# Side-chain changes in an antibody Fv modelled against a bacterial cyclase

The target was a cyclase from Pseudomonadota, or possibly one domain of it.

Target sequence: MAAYSLLAADAYASDARLFVHHKVKDFKVWQKSYDSFAPEQKKAGVFKKSVYQSVDDANDVTVIHDFHDVEKAKAFATSPQLAEKMSASGLVGKPDIWITKTAEKN

Starting Fv: VH: DVKLVESGGGLVKLGGSLKLSCAASGFTFSKYWMSWVRQTPEKRLELVAVIDKDGSITYYPDTVKGRFTISRDNAQNTLYLQMSSLKSEDTALYYCARLRVEYEFALDYWGQGTTLTVSS VL: DVVMTQTPLSLPVSLGDQASISCRSSQSVVKFNNQILLHWYLQKPGQSPKLLIYKASNRASGVPDRFSGSGSGTDFTLKISRVEAEDLGVYFCSQSVVFPATFGGGTKLEIK

Folding the sequences together gives this model.
């Protein structure tokens, strides 16, 4: 139990989250393009990714990329690979992108 | 005080290989991202490679991707650039530079550079 | 890649003059609302570049207050209120909003 619990906690623990919010023309088309991005995400230090759709609009998409390091998240946010995938994925309008870190407990 | 000293430059034929080194002192090397920047004979500055604190993450512009490899040895406080398949446009003065992520990737200290000349 | 265009290419001045150098980017260098990823470097004759201004308006350590940076979006300006001899050299702007970071072509500040 303890070994699996520690591994599970480490697998989900995050120092930084990169949020991407945008509308897409067609979620299934976007999803195929997004899924092909996995090797580049791994190289950049993304250890977990999550995709959410708005309950009001299936084409209103929020993506979370989890990093163990804020600096890696910042670097990935500038990468042309991320910009390329957003452009090729059929975005509507300009995406919102921001980075958070785990709030500190004193 | 921060000091970065590049070495290993020289004259190399087209298609050749060369490895540059940068000795770092005056700061905790393992706490900083590092980069290589080159200055062409026309004095243009071009980023060549970026590496994170432990070498797990690297970034290259398309102009050098697949030909250049940045690496580091934190025990020896040394940054490296392995170059292969050299082209005439790789002729430049190569700087080692310290990268500040908190300054949004500004390069706050640069070495004096080492010259690579690629001849036909 | 983001193209950075500097004007003028050469700026002759007398010591004590005010100098103004312009940098324009091919796309906005402002990211995450209010994050300005624009930097200035000075390369003095025979020396390597040194960081002068980071994030458009923040002076690097040891940089005198006669240097100031301003601008937003795609248009940025570096001003020197009273040029001194040690300010002569080539000034470069640079963006870090999209990898690879790119540099302007430089502006040479020189004596008339």
């Amino acid at each position: 139990m303890a070994a699996y619990s520690l591994l599970a906690a480490d697998a989900y623990a995050s120092d930084a989250r990169l949020f991407v919010h945008h509308k897409v023309k067609d979620f299934k088309v976007w999803q195929k393009s997004y899924d092909s991005f996995a090797p580049e995400q791994k190289k950049a230090g993304v250890f977990k990714k999550s995709v959410y759709q708005s309950v009001d609009d299936a084409n209103d998409v929020t993506v979370i990329h989890d990093f163990h390091d804020v600096e890696k998240a910042k670097a990935f946010a500038t990468s042309p690979q991320l910009a390329e995938k957003m452009s090729a994925s059929g975005l509507v309008g300009k995406p919102d992108i921001w980075i958070t870190k785990t709030a500190e407990k004193n | 005080d921060v000091k970065l000293v590049e070495s290993g430059g020289g004259l190399v034929k087209l298609g050749g290989s060369l490895k540059l080194s940068c000795a770092a002192s005056g700061f905790t090397f393992s706490k900083y991202w590092m980069s290589w920047v080159r200055q062409t004979p026309e004095k243009r500055l071009e980023l060549v490679a970026v590496i994170d604190k432990d070498g797990s993450i690297t970034y290259y512009p398309d102009t050098v991707k697949g030909r250049f490899t940045i690496s580091r040895d934190n025990a020896q406080n040394t940054l490296y650039l392995q170059m292969s398949s050299l082209k005439s446009e790789d002729t430049a003065l190569y700087y080692c530079a310290r990268l500040r992520v908190e300054y949004e990737f500004a390069l706050d200290y640069w070495g004096q550079g080492t010259t690579l000349t690629v001849s036909s | 890649d983001v193209v950075m265009t500097q004007t003028p290419l050469s700026l002759p001045v007398s010591l004590g003059d005010q100098a103004s150098i312009s940098c324009r980017s091919s796309q906005s260098v402002v990211k995450f609302n209010n994050q300005i990823l624009l930097h200035w470097y000075l390369q003095k004759p025979g020396q390597s570049p040194k960081l002068l201004i980071y994030k458009a308006s923040n002076r690097a350590s040891g940089v005198p207050d006669r240097f100031s940076g301003s601008g937003s979006g795609t248009d940025f300006t570096l001003k020197i209120s009273r040029v001194e001899a040690e300010d002569l050299g080539v000034y470069f702007c640079s963006q870090s909003v999209v990898f690879p970071a790119t540099f302007g072509g430089g502006t040479k500040l020189e004596i008339k």

The site combined a helical surface, comprising A44 and residues from E71 to A83, with the strand segment I97–I99. Each chain is numbered sequentially; binder residues are marked VH or VL, and unmarked residues belong to the target. All structures and outcomes were computed, and none was measured experimentally.

## The heavy chain and the helical face

The first variant combined VH I57→L with VH V101→F. The isoleucine had packed against A44 and K72, and the valine against E71 and K74. The pair ranked far below the starting design, which remained the running best. No reliable binding mode emerged. A phenyl ring may have been too bulky for the valine's place, although the leucine could also have been responsible.

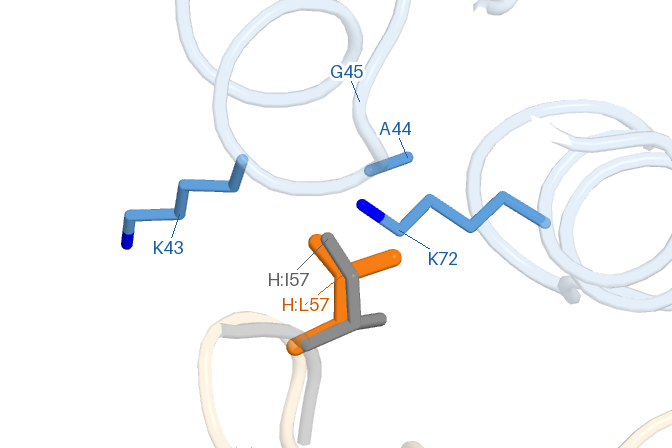
VH I57→L, overlaid on the earlier pose, with the old side chain gray, the new one orange and target K43, A44, G45 and K72 blue. In every panel, a dashed line is a polar contact in that particular model; a bond that most other predictions lack is treated as absent in the text.

VH D52→Y and VH K53→G replaced residues that formed salt bridges with K72 and E71, respectively. Predicted affinity was much lower, and the Fv could not be placed with confidence. Losing both charges probably removed the electrostatic match to these adjacent target residues.

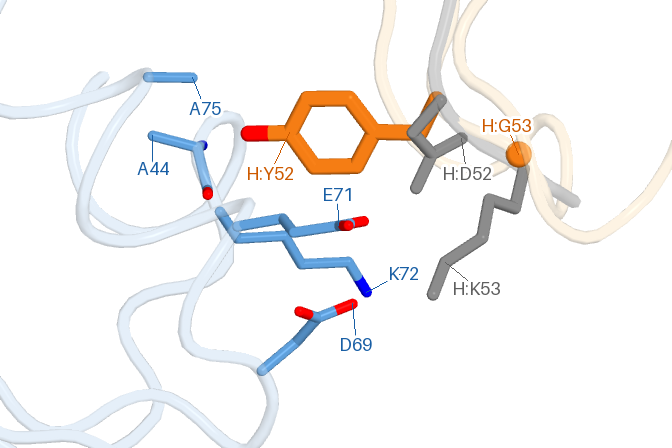
VH D52→Y and VH K53→G, superposed on the earlier pose, near A44, D69, E71, K72 and A75.

VH I57→T shortened the side chain lying against A44 and K72, while VH F105→E replaced a ring that rested on K74 and A75. This variant was a far poorer predicted binder, with no dependable pose. Both changes exchanged hydrophobic surface for polar groups, and a carboxylate would be expected to suit the methyl group of A75 poorly.

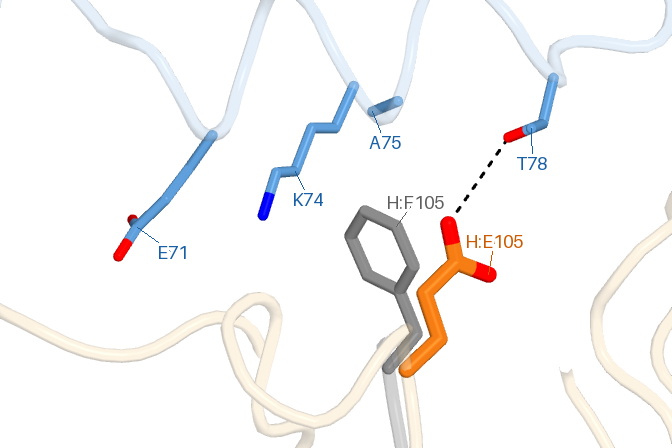
VH F105→E beside E71, K74, A75 and T78.

## The light-chain loops and the flanking heavy-chain contacts

VH F105→L was paired with VL F32→M, replacing the rings that packed on K74 and A75 and on I97 and W98, respectively. The variant came out far behind in the prediction, and its docking was uncertain. Both replacements were hydrophobic, suggesting that ring size or flatness mattered at one or both positions.

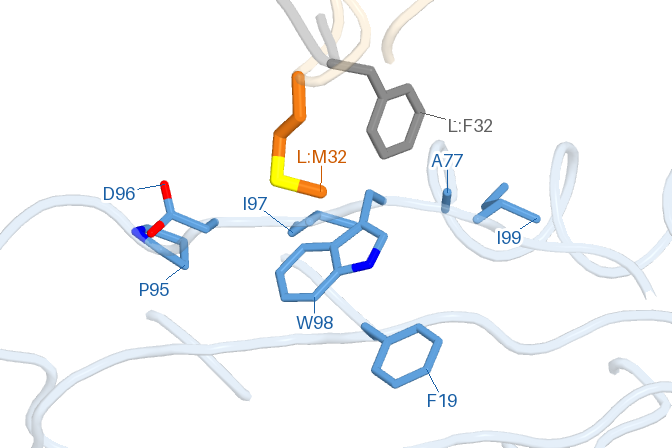
VL F32→M, overlaid on the earlier pose, with the P95–I99 segment, F19 and A77.

The next variant carried VL V30→E, at a position without steady target contact, and VL F32→Y, at the ring touching I97 and W98. It ranked higher and became the running best. VL E30 still made no steady contact, but VL Y32 packed against K74, A77, I97 and I99, spanning helix and strand. Its neighbor VL N33 now packed on W98, formed a backbone-to-backbone hydrogen bond with I97 and hydrogen-bonded to the backbone of I99. Packing was lost between VH W33 and K72, VH I57 and A44, and VH Y59 and A75. Closer engagement of the strand plausibly outweighed these losses, though neither change was tested alone.

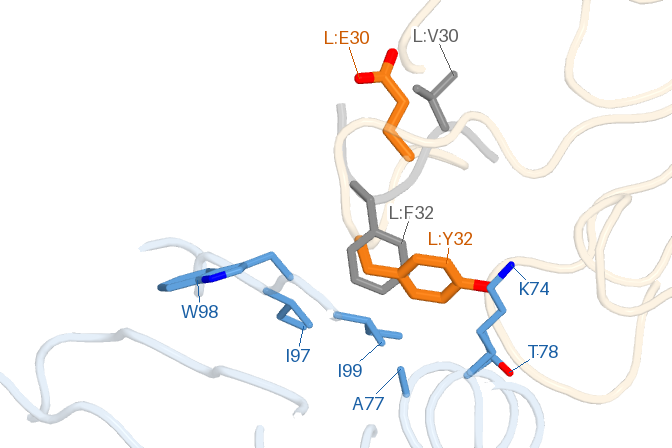
VL F32→Y and VL V30→E, with K74, A77, T78 and I97–I99.

VH F105→Y added a hydroxyl to the ring over K74 and A75, and VL Y32→V removed the ring spanning helix and strand. Together they were predicted to destabilize the complex severely, and no credible arrangement was found. Valine was probably too short to bridge the two elements, and the added hydroxyl may also have been hard to accommodate.

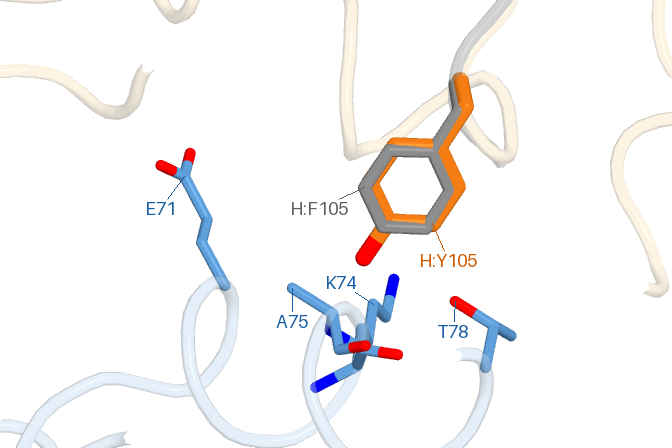
VH F105→Y alongside E71, K74, A75 and T78.

VH G55→S altered a residue with no steady target contact, while VL V98→I enlarged one that only grazed T78 and P80. Predicted affinity was higher, and both changes were carried forward in the new running best. VL I98 packed on P80, whereas VH S55 remained without steady contact. The extra carbon may have filled a gap beside the proline ring, but an indirect contribution from the serine could not be excluded.

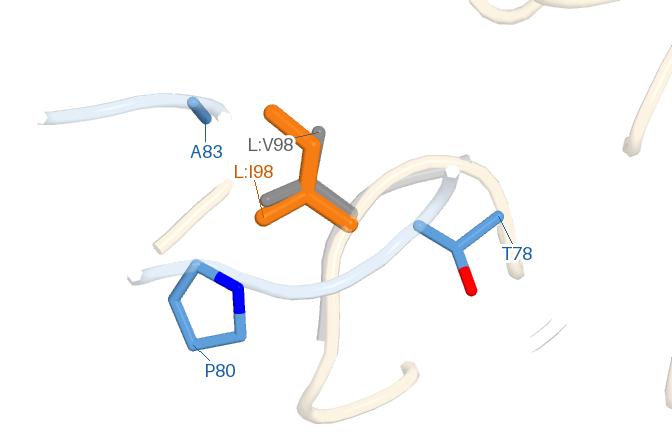
VL V98→I near T78, P80 and A83.

## The surroundings of E71, K72 and T78

VH W33→Y was combined with VH D52→G. The tryptophan had hydrogen-bonded to E71 and packed on E71 and A75; the aspartate by then only brushed K72. The variant ranked far lower and yielded no trustworthy pose. Tyrosine can donate a hydrogen bond, but probably could not reproduce the geometry and breadth of the indole, and glycine may have loosened the adjacent loop.

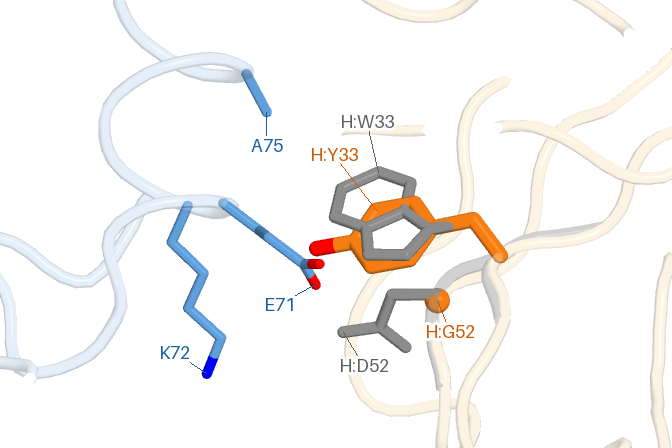
VH W33→Y and VH D52→G, placed on the earlier pose, facing E71, K72 and A75.

VH W33→K replaced the same indole at E71 and A75, and VL I98→Q replaced the side chain against P80. The result was a much poorer predicted binder whose position on the target was unresolved. Although lysine could in principle pair with E71, both changes put flexible polar groups where shaped, largely nonpolar surfaces had packed.

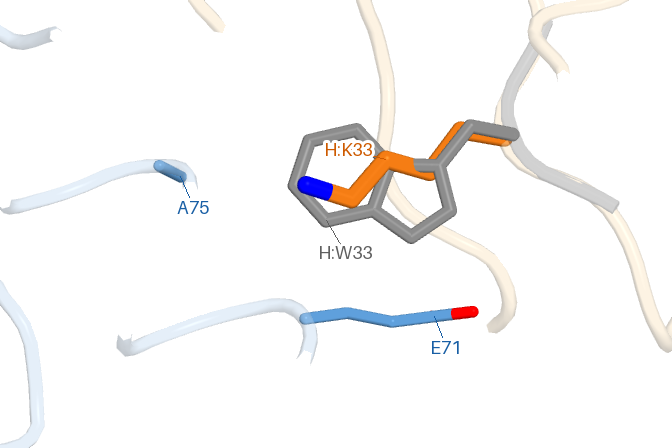
VH W33→K, superposed on the earlier pose, with E71 and A75.

VH S56→F and VL V97→L enlarged residues in marginal contact with K72 and T78, respectively. This pair fell far behind in the prediction, without a convincing model of the complex. Crowding was possible, but such light contacts did not explain so large an effect.

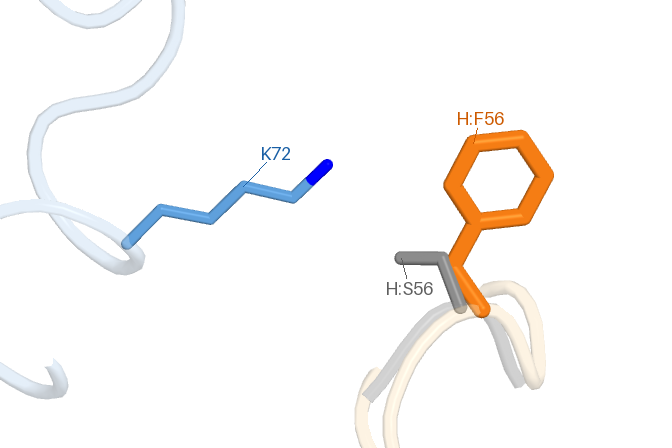
VH S56→F, overlaid on the earlier pose, next to K72.

## The strand edge and its neighbors

VH Y59→V shortened a residue that scarcely reached A75. It was accompanied by VL N33→D, at the asparagine that packed on W98 and hydrogen-bonded to the backbones of I97 and I99. Predicted affinity dropped sharply, and the binding mode was uncertain. Aspartate keeps the shape of asparagine but lacks its side-chain donor, which may have been needed at I99.

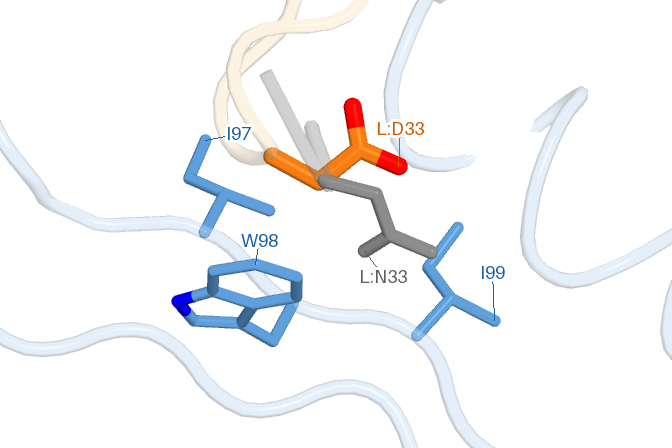
VL N33→D, placed on the earlier pose, along I97, W98 and I99.

VL N33→P altered the same strand contact and was combined with VL V97→L, beside T78. The variant ranked much lower. VL P33 made no steady target contact, and VL L97 still only skimmed T78. VL Y32 shifted onto W98 and lost K74, A77 and I97, while VH I57 regained A44. Proline has neither a backbone NH nor a side-chain amide, so it probably broke the pairing with the strand and displaced the neighboring tyrosine.

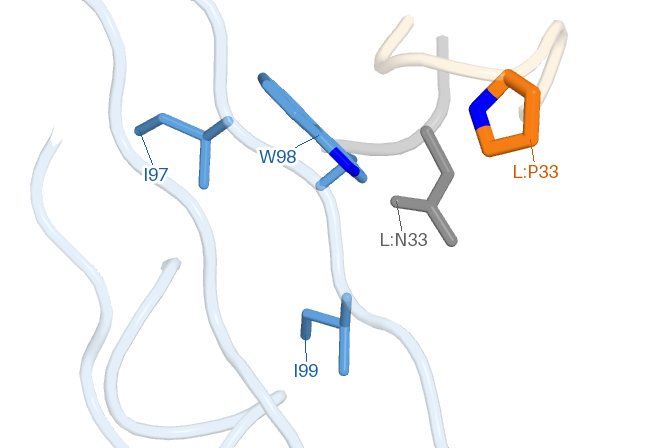
VL N33→P opposite I97, W98 and I99.

VH F105→V removed the ring from K74 and A75, and VL N33→Y replaced the amide at I97–I99. The combination was predicted to destabilize the complex greatly, and no pose could be assigned reliably. Valine may have left a gap at the helix, while tyrosine may have been too large for close approach to the strand.

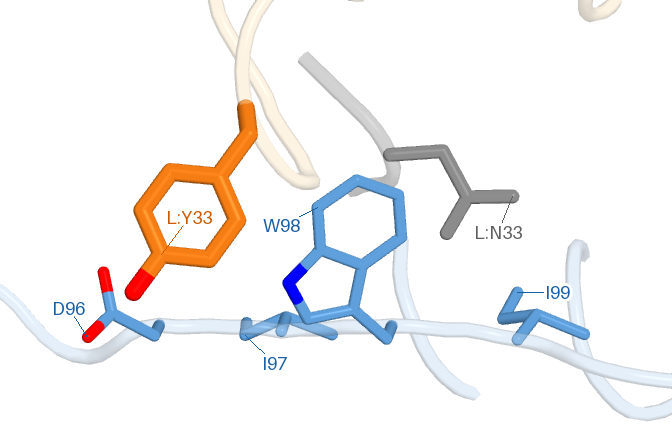
VL N33→Y, superposed on the earlier pose, with D96, I97, W98 and I99.

VH W33→H reduced the ring at E71 and A75, and VL N33→T shortened the residue bonded to the strand. The variant came out far behind in the prediction, with its orientation left in doubt. Both replacements could form hydrogen bonds, but perhaps lacked the reach of the originals.

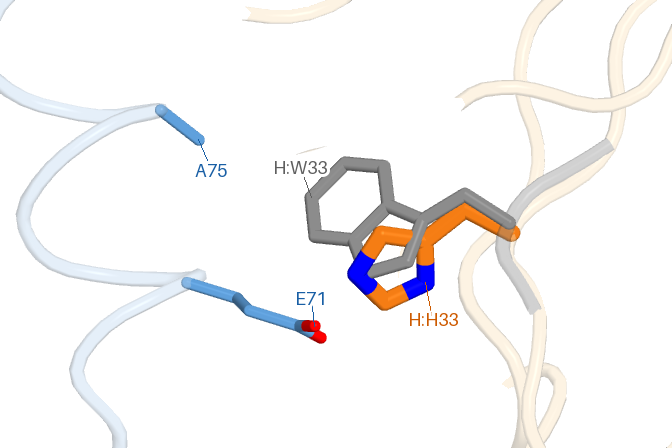
VH W33→H, overlaid on the earlier pose, beside E71 and A75.

VH Y103→L changed a residue without steady target contact, and VL K31→L changed one that packed on I97. This variant was a better predicted binder and became the running best. VH L103 made no steady contact either, but VL L31 packed on A77 and T78 as well as I97. A branched, uncharged side chain plausibly suited this largely nonpolar patch better than lysine, although the two changes were not separated.

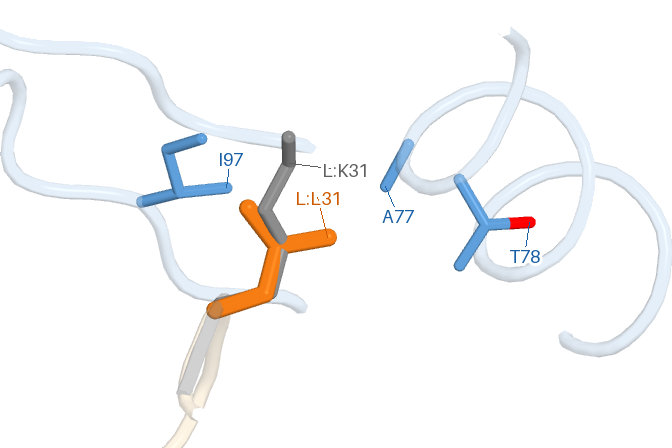
VL K31→L among A77, T78 and I97.

## The interface as a whole

The best design overall carried VH G55→S and Y103→L, with VL V30→E, K31→L, F32→Y and V98→I. It ranked far higher than the starting design, and its interface was predicted with confidence.

Final Fv: VH: DVKLVESGGGLVKLGGSLKLSCAASGFTFSKYWMSWVRQTPEKRLELVAVIDKDSSITYYPDTVKGRFTISRDNAQNTLYLQMSSLKSEDTALYYCARLRVELEFALDYWGQGTTLTVSS VL: DVVMTQTPLSLPVSLGDQASISCRSSQSVELYNNQILLHWYLQKPGQSPKLLIYKASNRASGVPDRFSGSGSGTDFTLKISRVEAEDLGVYFCSQSVIFPATFGGGTKLEIK

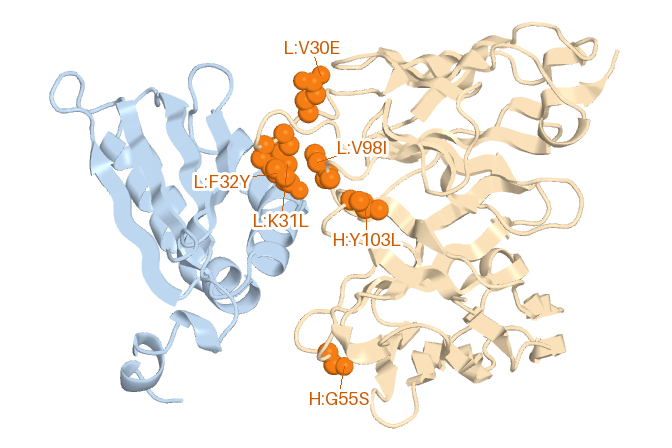
The final complex, with the target pale blue, the binder pale orange and the side chains that differ from the start shown as orange spheres.

Because changes were made in pairs, preferences at individual positions remained inferences. At the helix, the predictions favored the indole of VH W33 against E71 and A75, and the phenyl ring of VH F105 against K74 and A75. Complementary charges flanked these rings, with VH K53 pairing with E71 and VH E104 with K74. VH S56 hydrogen-bonded to K72, and the branched VH I57 and VH V101 supplied packing. VH E102 lay near the like-charged E71, but no alternative was tested.

Between helix and strand, the predictions favored a leucine at VL 31, a tyrosine at VL 32 and the amide of VL N33 bonded to the strand backbone. Nearby, they favored an isoleucine at VL 98 against P80, while VL F99 kept its backbone hydrogen bond to T78. They argued against replacing VH W33, VH F105 or VL N33, removing the ring at VL 32, stripping the charges facing E71 and K72, or enlarging VH S56, VH V101 and VL V97.